Engineer: The target is a MarR family DNA-binding transcriptional regulator: MSTPAEHPRHQLNEVVHSPVRFSIMAALAKAESLDFKDLRDAIQVSDSVLSKQLSILEKAEFVKIKKSFAGKFPRTSASLTVAGRDVWAAHLQTLREIAGG

The starting antibody Fv, with heavy (HC) and light (LC) chains each numbered sequentially, is: VH: EVQLVQSGAEVKKPGASVKVSCKASGYDTTNLPIHWVRQAPGQGLEWIGGINPAAGFIKYRQKFQGRVTMTADTSTSTVYMELSSLRSEDTAVYYCARLFYDGSSGTTTDDIGVWGQGTLVTVSS VL: DVQVTQSPSSLSASVGDRVTITCRSSQSLEKSGGDNYLSWYLHKPGKAPQLLIYEASNRASGVPDRFSGSGSGTDFTLTISSLQPEDFATYYCMQYHKFPLTFGQGTKVEIK

This is the structural model for those sequences.
């Protein structure tokens, strides 16, 4: 049976499509890796909001969290995983399709 | 201790479909990214695709796009791989596996490198 | 697609020998932060593959000390410092830096 394809919105990823998580993914796609402070400042959220949202992305294995030190100071950085880069590219493509190009 | 248990061997005719199951036990069974890998007789290992049900993520190797479907039933901690339009070249042992973790540094999970026992799919011509 | 190529395709060795297998990638497998996304597996007929090394150099849980991995970027090595009878198998490298995930063609290690 040949049926019409489902509307493209069904291909959007719910984990990525929240406003804050979308902004995190966009920033990390552009910059490869960002320190927590720089990411917080780039997307203009509180420490607690960013920490919670990064945890959601990390559990989905879309974002990798690395803890290290810059001298004596603890440093937390985030970057996209292989799945994270793929889901971001697919998500953007789906958004273009919905918008009608 | 995570274990992956697969369904039994199958014999199929060309043009048919096969659906192989992979049940996770021992546990955090609702959220394991699972990959499928096959080995045809005399050949190496070939990645088919992967699924992460909780993240809503699925990726297929392009050569299988259009013939493979991966699904999950989280209530039974089972993922499935269905391959359609079977050909003799699809004769292989099919494995499900937890191949790598890519979410945080310094993981302590025991699930990385866990493979199912394999499912022989024979496509008789 | 990222290709990984193993050398040699096969080898014969005696118990106690040092065995070295190489894996070369068509693209760098190193991500920012220095992690290299290459794994080594051991595979015996009739059994599931067994993870030996992940992230190029980390031994998986339960893997004997005689197995070690090294290398970065495009060139990687698996070393078995003293081959044991149970080490007869085919060994595969796998890259997981980019989709599709790809395996080397395998190296069959046979006892002489």
């Amino acid at each position: 049976m040949s049926t019409p394809a489902e509307h493209p919105r069904h291909q959007l990823n719910e984990v990525v499509h929240s406003p804050v998580r979308f902004s995190i993914m966009a920033a990390l796609a552009k910059a490869e890796s960002l320190d927590f402070k720089d990411l917080r400042d780039a997307i203009q959220v509180s420490d607690s909001v960013l920490s919670k949202q990064l945890s959601i992305l990390e559990k989905a294995e879309f974002v990798k969290i690395k803890k290290s030190f810059a001298g004596k100071f603890p440093r937390t950085s985030a970057s996209l995983t292989v799945a994270g880069r793929d889901v971001w590219a697919a998500h953007l493509q789906t958004l273009r399709e919905i918008a009608g190009g | 201790e995570v274990q992956l248990v697969q369904s039994g061997a199958e014999v199929k005719k060309p043009g048919a479909s096969v659906k192989v199951s992979c049940k996770a036990s021992g546990y955090d069974t609702t959220n394991l990214p699972i990959h499928w890998v096959r080995q045809a007789p005399g050949q190496g290992l070939e990645w088919i695709g992967g699924i992460n049900p909780a993240a809503g993520f699925i990726k297929y190797r392009q050569k299988f796009q259009g013939r493979v479907t991966m699904t999950a039933d989280t209530s039974t901690s089972t993922v499935y791989m269905e391959l359609s339009s079977l050909r003799s070249e699809d004769t292989a042992v099919y494995y499900c596996a937890r191949l790598f973790y890519d979410g945080s540094s310094g993981t302590t999970t025991d699930d990385i490198g866990v493979w199912g026992q394999g499912t022989l799919v024979t496509v008789s011509s | 697609d990222v290709q990984v190529t193993q050398s040699p395709s096969s080898l014969s060795a005696s118990v106690g020998d040092r065995v070295t297998i190489t894996c070369r990638s068509s693209q760098s497998l190193e991500k920012s932060g220095g992690d290299n996304y290459l794994s080594w597996y051991l595979h015996k007929p009739g059994k599931a593959p067994q993870l030996l090394i992940y992230e190029a150099s980390n031994r998986a849980s339960g893997v004997p000390d005689r197995f070690s991995g090294s290398g970065s970027g495009t060139d990687f090595t698996l070393t078995i410092s003293s081959l044991q009878p149970e080490d007869f198998a085919t060994y595969y490298c796998m890259q997981y830096h980019k989709f599709p995930l790809t395996f080397g063609q395998g190296t069959k290690v046979e006892i002489k």

Analyst: All structures and binding effects here are predicted by computation, not measured in a laboratory.

Engineer: HC Gly103, in CDR-H3, shares a backbone hydrogen bond with target Ile65. Does Gly103Asp leave the target bound more firmly than our starting template does?

Analyst: No, less firmly, by prediction. The Ile65 bond disappears, Asp only grazes target Glu58, and HC Asp102 loses several contacts, though others form elsewhere. Placing a negative charge near Glu58 may be the problem. The template stays.

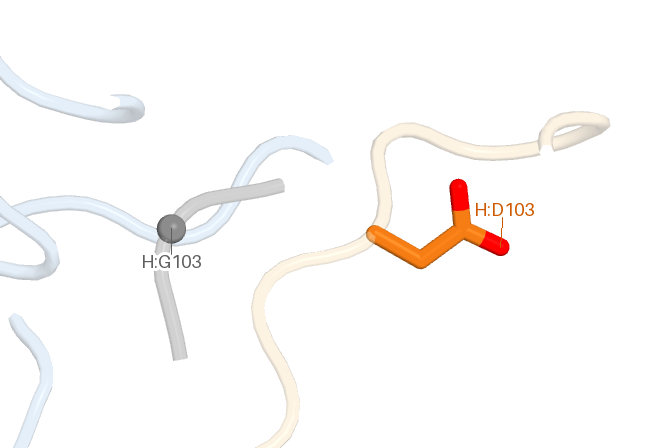
HC Gly103Asp, with the old binder laid onto the new pose, shows the old side chain in gray and the new in orange, with no target residue (blue in other close-ups) near enough to draw. In every panel, a dashed line is a polar contact in that particular model; the text follows the consensus of the predictions, so the two can differ.

Engineer: At that same glycine, is HC Gly103Arg an upgrade or a downgrade for binding?

Analyst: Neither; a predicted sideways move, so Gly stays. Arg only brushes target Lys64, but HC Ser104 picks up a hydrogen bond to target Ile65, perhaps replacing the lost one.

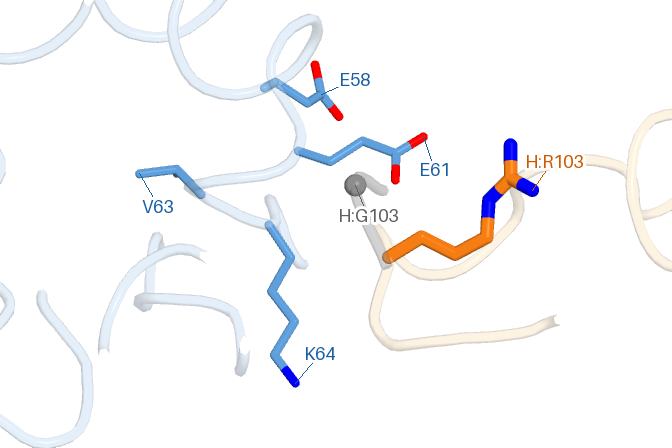
HC Gly103Arg is shown with target Glu58, Glu61, Val63 and Lys64.

Engineer: LC Lys31, in CDR-L1, hydrogen-bonds to the backbone of target Leu80. Does binding survive Lys31Tyr intact?

Analyst: Yes, and it is predicted to improve. Tyr trades that bond for packing against target Glu32 and Arg85. Its ring probably offers those side chains a broader, more rigid surface than lysine does. Meanwhile, LC Asp35 takes over a salt bridge to target Lys64 from HC Asp102. This design becomes the template.

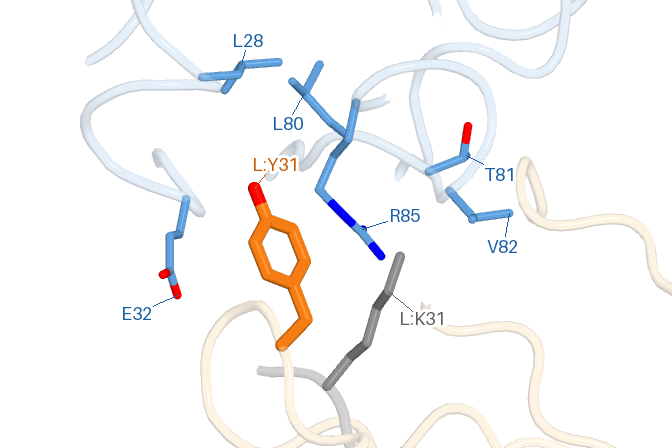
LC Lys31Tyr is shown among target residues including Glu32, Leu80 and Arg85.

Engineer: HC Ser105, in CDR-H3, pairs its backbone with that of target Ile65. I'm curious whether Ser105Ala holds the target more firmly.

Analyst: No, just as firmly in the model. Ala makes a backbone hydrogen bond to target Glu58 instead, suggesting that the serine hydroxyl adds little. The template keeps Ser.

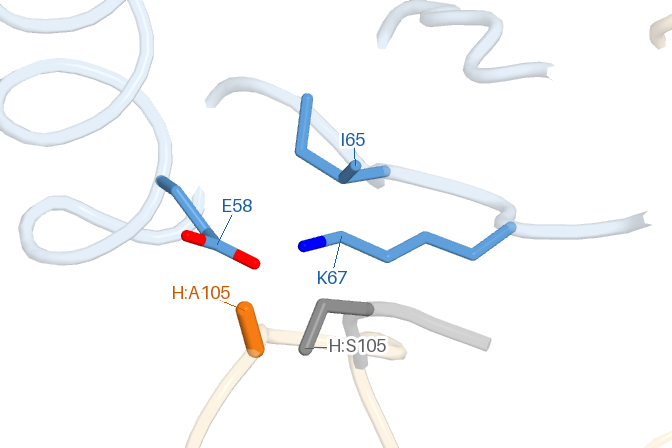
HC Ser105Ala is shown with target Glu58, Ile65 and Lys67.

Engineer: LC Ser32, in CDR-L1, hydrogen-bonds to target Ser79. Is Ser32Asn an upgrade or a downgrade?

Analyst: Neither; computed binding is about level. Asn keeps that bond, rests against Ser79 and adds a backbone bond to target Glu32. New polar contacts may only repay the cost of shedding water. The change is set aside.

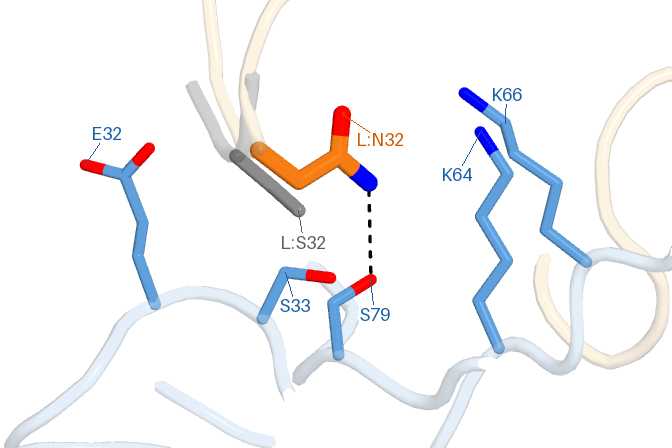
LC Ser32Asn is shown among target residues including Glu32, Ser33 and Ser79.

Engineer: HC Phe57, in CDR-H2, lies against target Phe62, Ala83, Asp86 and Val87. Does binding survive Phe57Leu intact?

Analyst: No, it is predicted to weaken. Leu reaches only Phe62 and Val87, and HC Gly56 loses its backbone bond to target Asn13. This largely nonpolar patch seems to need the ring's breadth, so Phe stays.

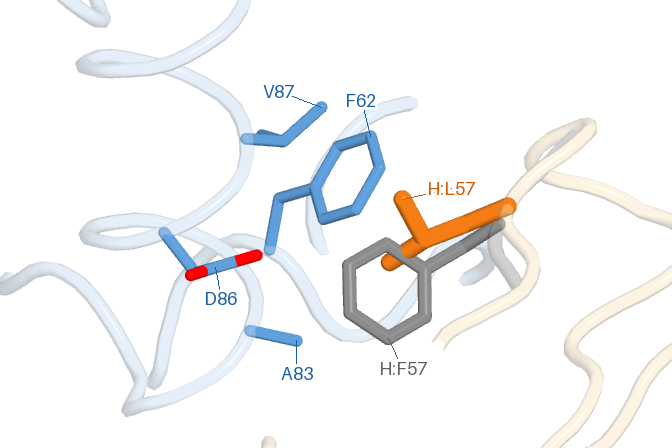
HC Phe57Leu is shown with target Phe62, Ala83, Asp86 and Val87.

Engineer: LC Phe99, in CDR-L3, sits against Val82, Ala83 and Asp86 on a target helix. Does Phe99Trp give a firmer hold than the template?

Analyst: No, the predicted hold is far weaker. Trp touches all three and adds a hydrogen bond to the Val82 backbone, while HC Asp102 leaves target Thr81. Those contacts don't explain so large a drop, though the bigger ring may fit awkwardly against the helix. Phe stays.

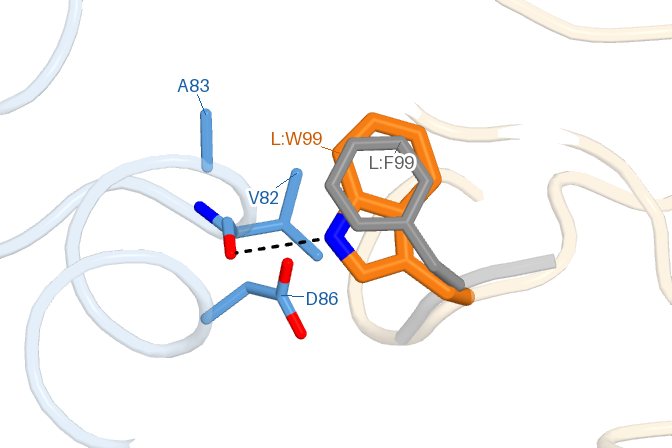
LC Phe99Trp is shown with target Val82, Ala83 and Asp86.

Engineer: LC Asp35, in CDR-L1, forms salt bridges with target Lys64 and Lys66. Is Asp35Thr a step up or down?

Analyst: A sideways step, by prediction. Thr makes no lasting target contact, and LC Glu55 also loses its bridge to Lys64. However, HC Asp102 regains its own bridge to that lysine, which may compensate. The template is unchanged.

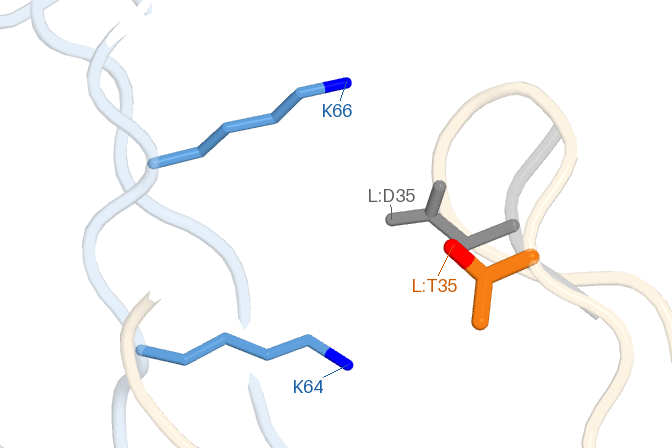
LC Asp35Thr is shown with target Lys64 and Lys66.

Engineer: LC His97, in CDR-L3, hydrogen-bonds to target Arg85 through both backbone and side chain. Does binding come through His97Leu intact?

Analyst: Yes, essentially intact in the model. Only the backbone bond remains, so the side-chain bond appears dispensable. With no gain, His stays.

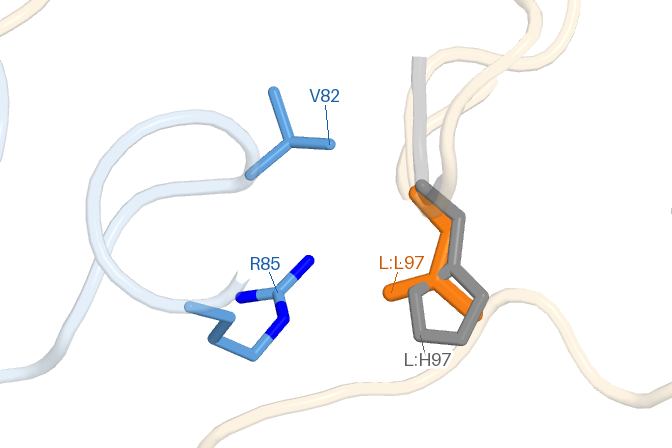
LC His97Leu is shown with target Val82 and Arg85.

Engineer: In the template, HC Asp102 of CDR-H3 rests against target Thr81. Does Asp102Leu leave the target more firmly bound?

Analyst: Yes, more firmly, the predictions say. Leu settles against target Glu61 instead. Asp has no salt bridge in this template, so replacing it probably removes an unrewarded negative charge near Glu61 and supplies a nonpolar surface for that glutamate's carbon chain. This design is the new template.

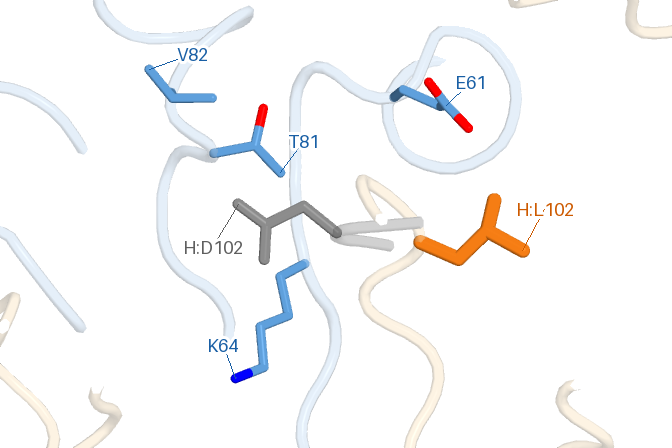
HC Asp102Leu is shown with target Glu61, Lys64, Thr81 and Val82.

Engineer: HC Pro33, in CDR-H1, also leans on target Glu61. Is Pro33Leu an upgrade or a downgrade?

Analyst: Neither, as modelled. Leu bonds to Glu61 through its backbone, which can donate a hydrogen bond as proline's cannot. But HC Asn31 loses its bond to the backbone of target Lys59, and the effects may cancel. Pro stays.

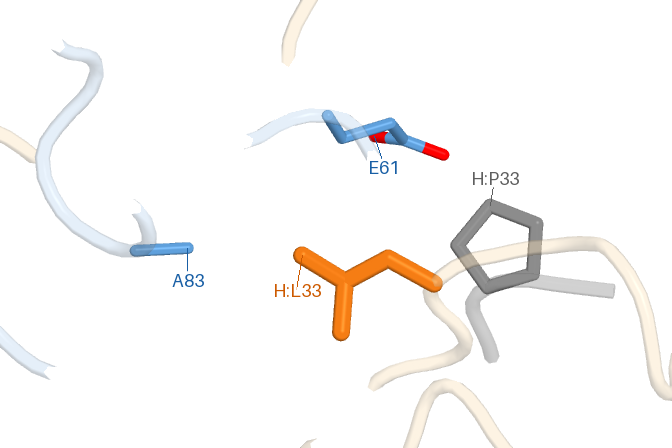
HC Pro33Leu is shown with target Glu61 and Ala83.

Engineer: LC Ser32 now lies against target Glu32. Does binding survive Ser32Asn on this template?

Analyst: Yes, predicted binding is intact but no better. Asn touches and hydrogen-bonds to target Ser79 instead, apparently an even exchange. The change isn't carried forward.

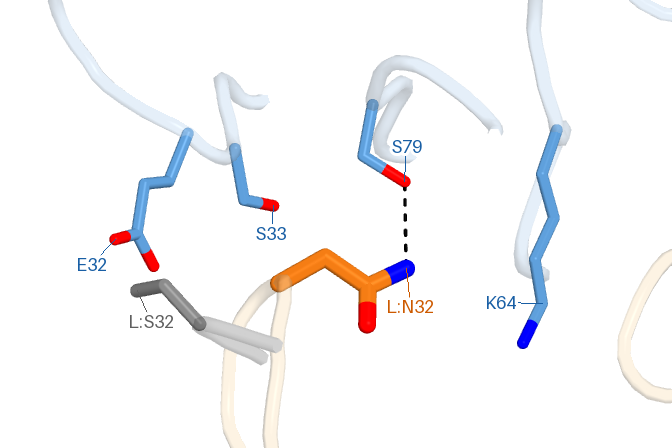
LC Ser32Asn is shown with target Glu32, Ser33, Lys64 and Ser79.

Engineer: HC Ala55, in CDR-H2, contacts target Ala60 and Phe62, and its backbone bonds to target Asn13. I'd like to know whether Ala55Leu firms up the hold.

Analyst: No, computed binding is much weaker. Leu keeps those contacts and reaches target Val15, but HC Asn31, Gly56 and Phe57 lose contacts with target Lys59, Asn13 and Asp86, respectively. The extra bulk likely pushes the surrounding loops out of place. Ala stays.

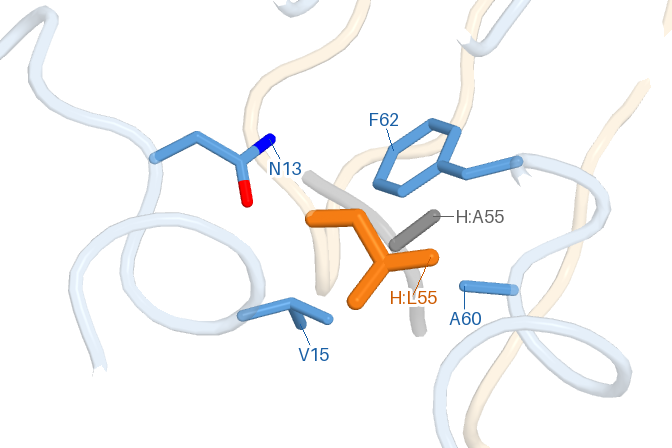
HC Ala55Leu is shown with target Asn13, Val15, Ala60 and Phe62.

Engineer: HC Ser105 now touches target Lys67 as well as bonding to target Ile65. Is Ser105Arg an upgrade or a downgrade?

Analyst: Neither; expected binding is about the same. Arg gives up both contacts and merely skims target Glu58, while HC Phe57 loses touch with target Asp86. The contacts don't explain why this costs so little. Ser stays.

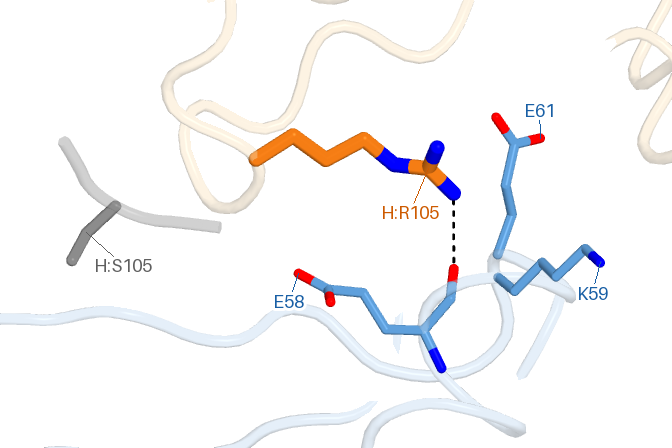
HC Ser105Arg is shown with target Glu58, Lys59 and Glu61, the old binder laid onto the new pose.

Engineer: HC Gly103 now has only glancing contact with target Glu58, Lys64 and Ile65. Does binding survive Gly103Met intact?

Analyst: Yes, intact by prediction, with no clear gain. Met lies against Glu58. Since Arg is also tolerated, on the starting template, Asp's penalty there looks more like charge than size. Gly stays.

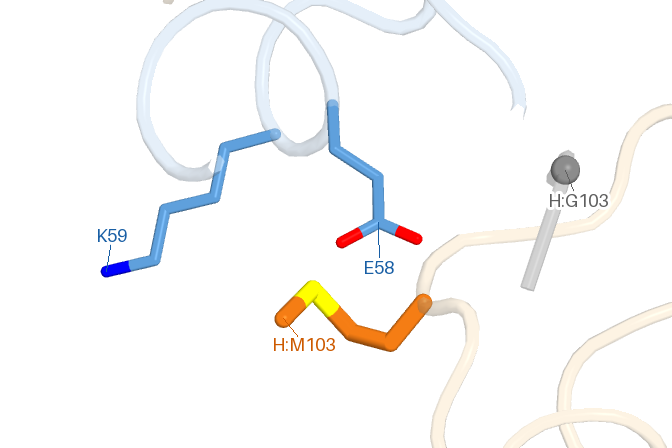
HC Gly103Met is shown with target Glu58 and Lys59, the old binder laid onto the new pose.

Engineer: Which design is best overall?

Analyst: LC Lys31Tyr + HC Asp102Leu, which has a confidently modelled interface and is predicted to bind far better than the start: VH: EVQLVQSGAEVKKPGASVKVSCKASGYDTTNLPIHWVRQAPGQGLEWIGGINPAAGFIKYRQKFQGRVTMTADTSTSTVYMELSSLRSEDTAVYYCARLFYLGSSGTTTDDIGVWGQGTLVTVSS VL: DVQVTQSPSSLSASVGDRVTITCRSSQSLEYSGGDNYLSWYLHKPGKAPQLLIYEASNRASGVPDRFSGSGSGTDFTLTISSLQPEDFATYYCMQYHKFPLTFGQGTKVEIK

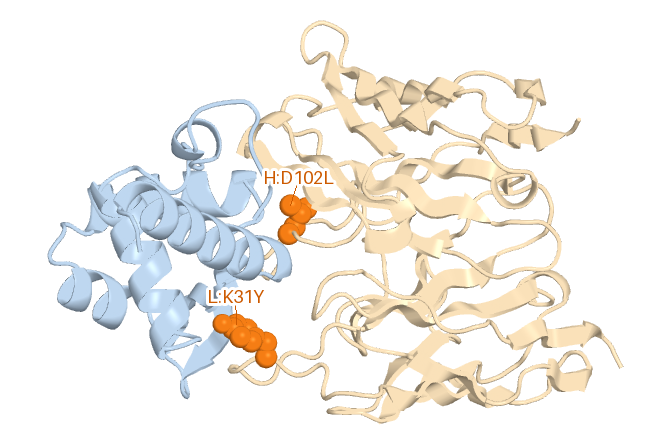
The whole final complex shows the target in pale blue and the binder in pale orange, with LC Lys31Tyr + HC Asp102Leu as orange spheres.

Engineer: What does this target want from a binder?

Analyst: The predictions favor well-fitted packing: an aromatic Tyr at LC 31 against target Glu32 and Arg85, and a nonpolar Leu at HC 102 against target Glu61. They favor Phe at both HC 57 and LC 99, covering the target helix around Ala83 and Asp86, and a small Ala at HC 55 beside target Ala60 and Phe62.

Salt bridges complete the modelled interface, with HC Lys59 meeting target Asp86, and LC Asp35 and Glu55 meeting target Lys64, though none is shown to be essential. HC 33 and 105 and LC 32, 35 and 97 tolerate the changes tried without benefit.

The predictions argue against Asp at HC 103, trimming HC Phe57 to Leu and, above all, enlarging HC Ala55 or LC Phe99, even when the larger side chain makes an extra contact.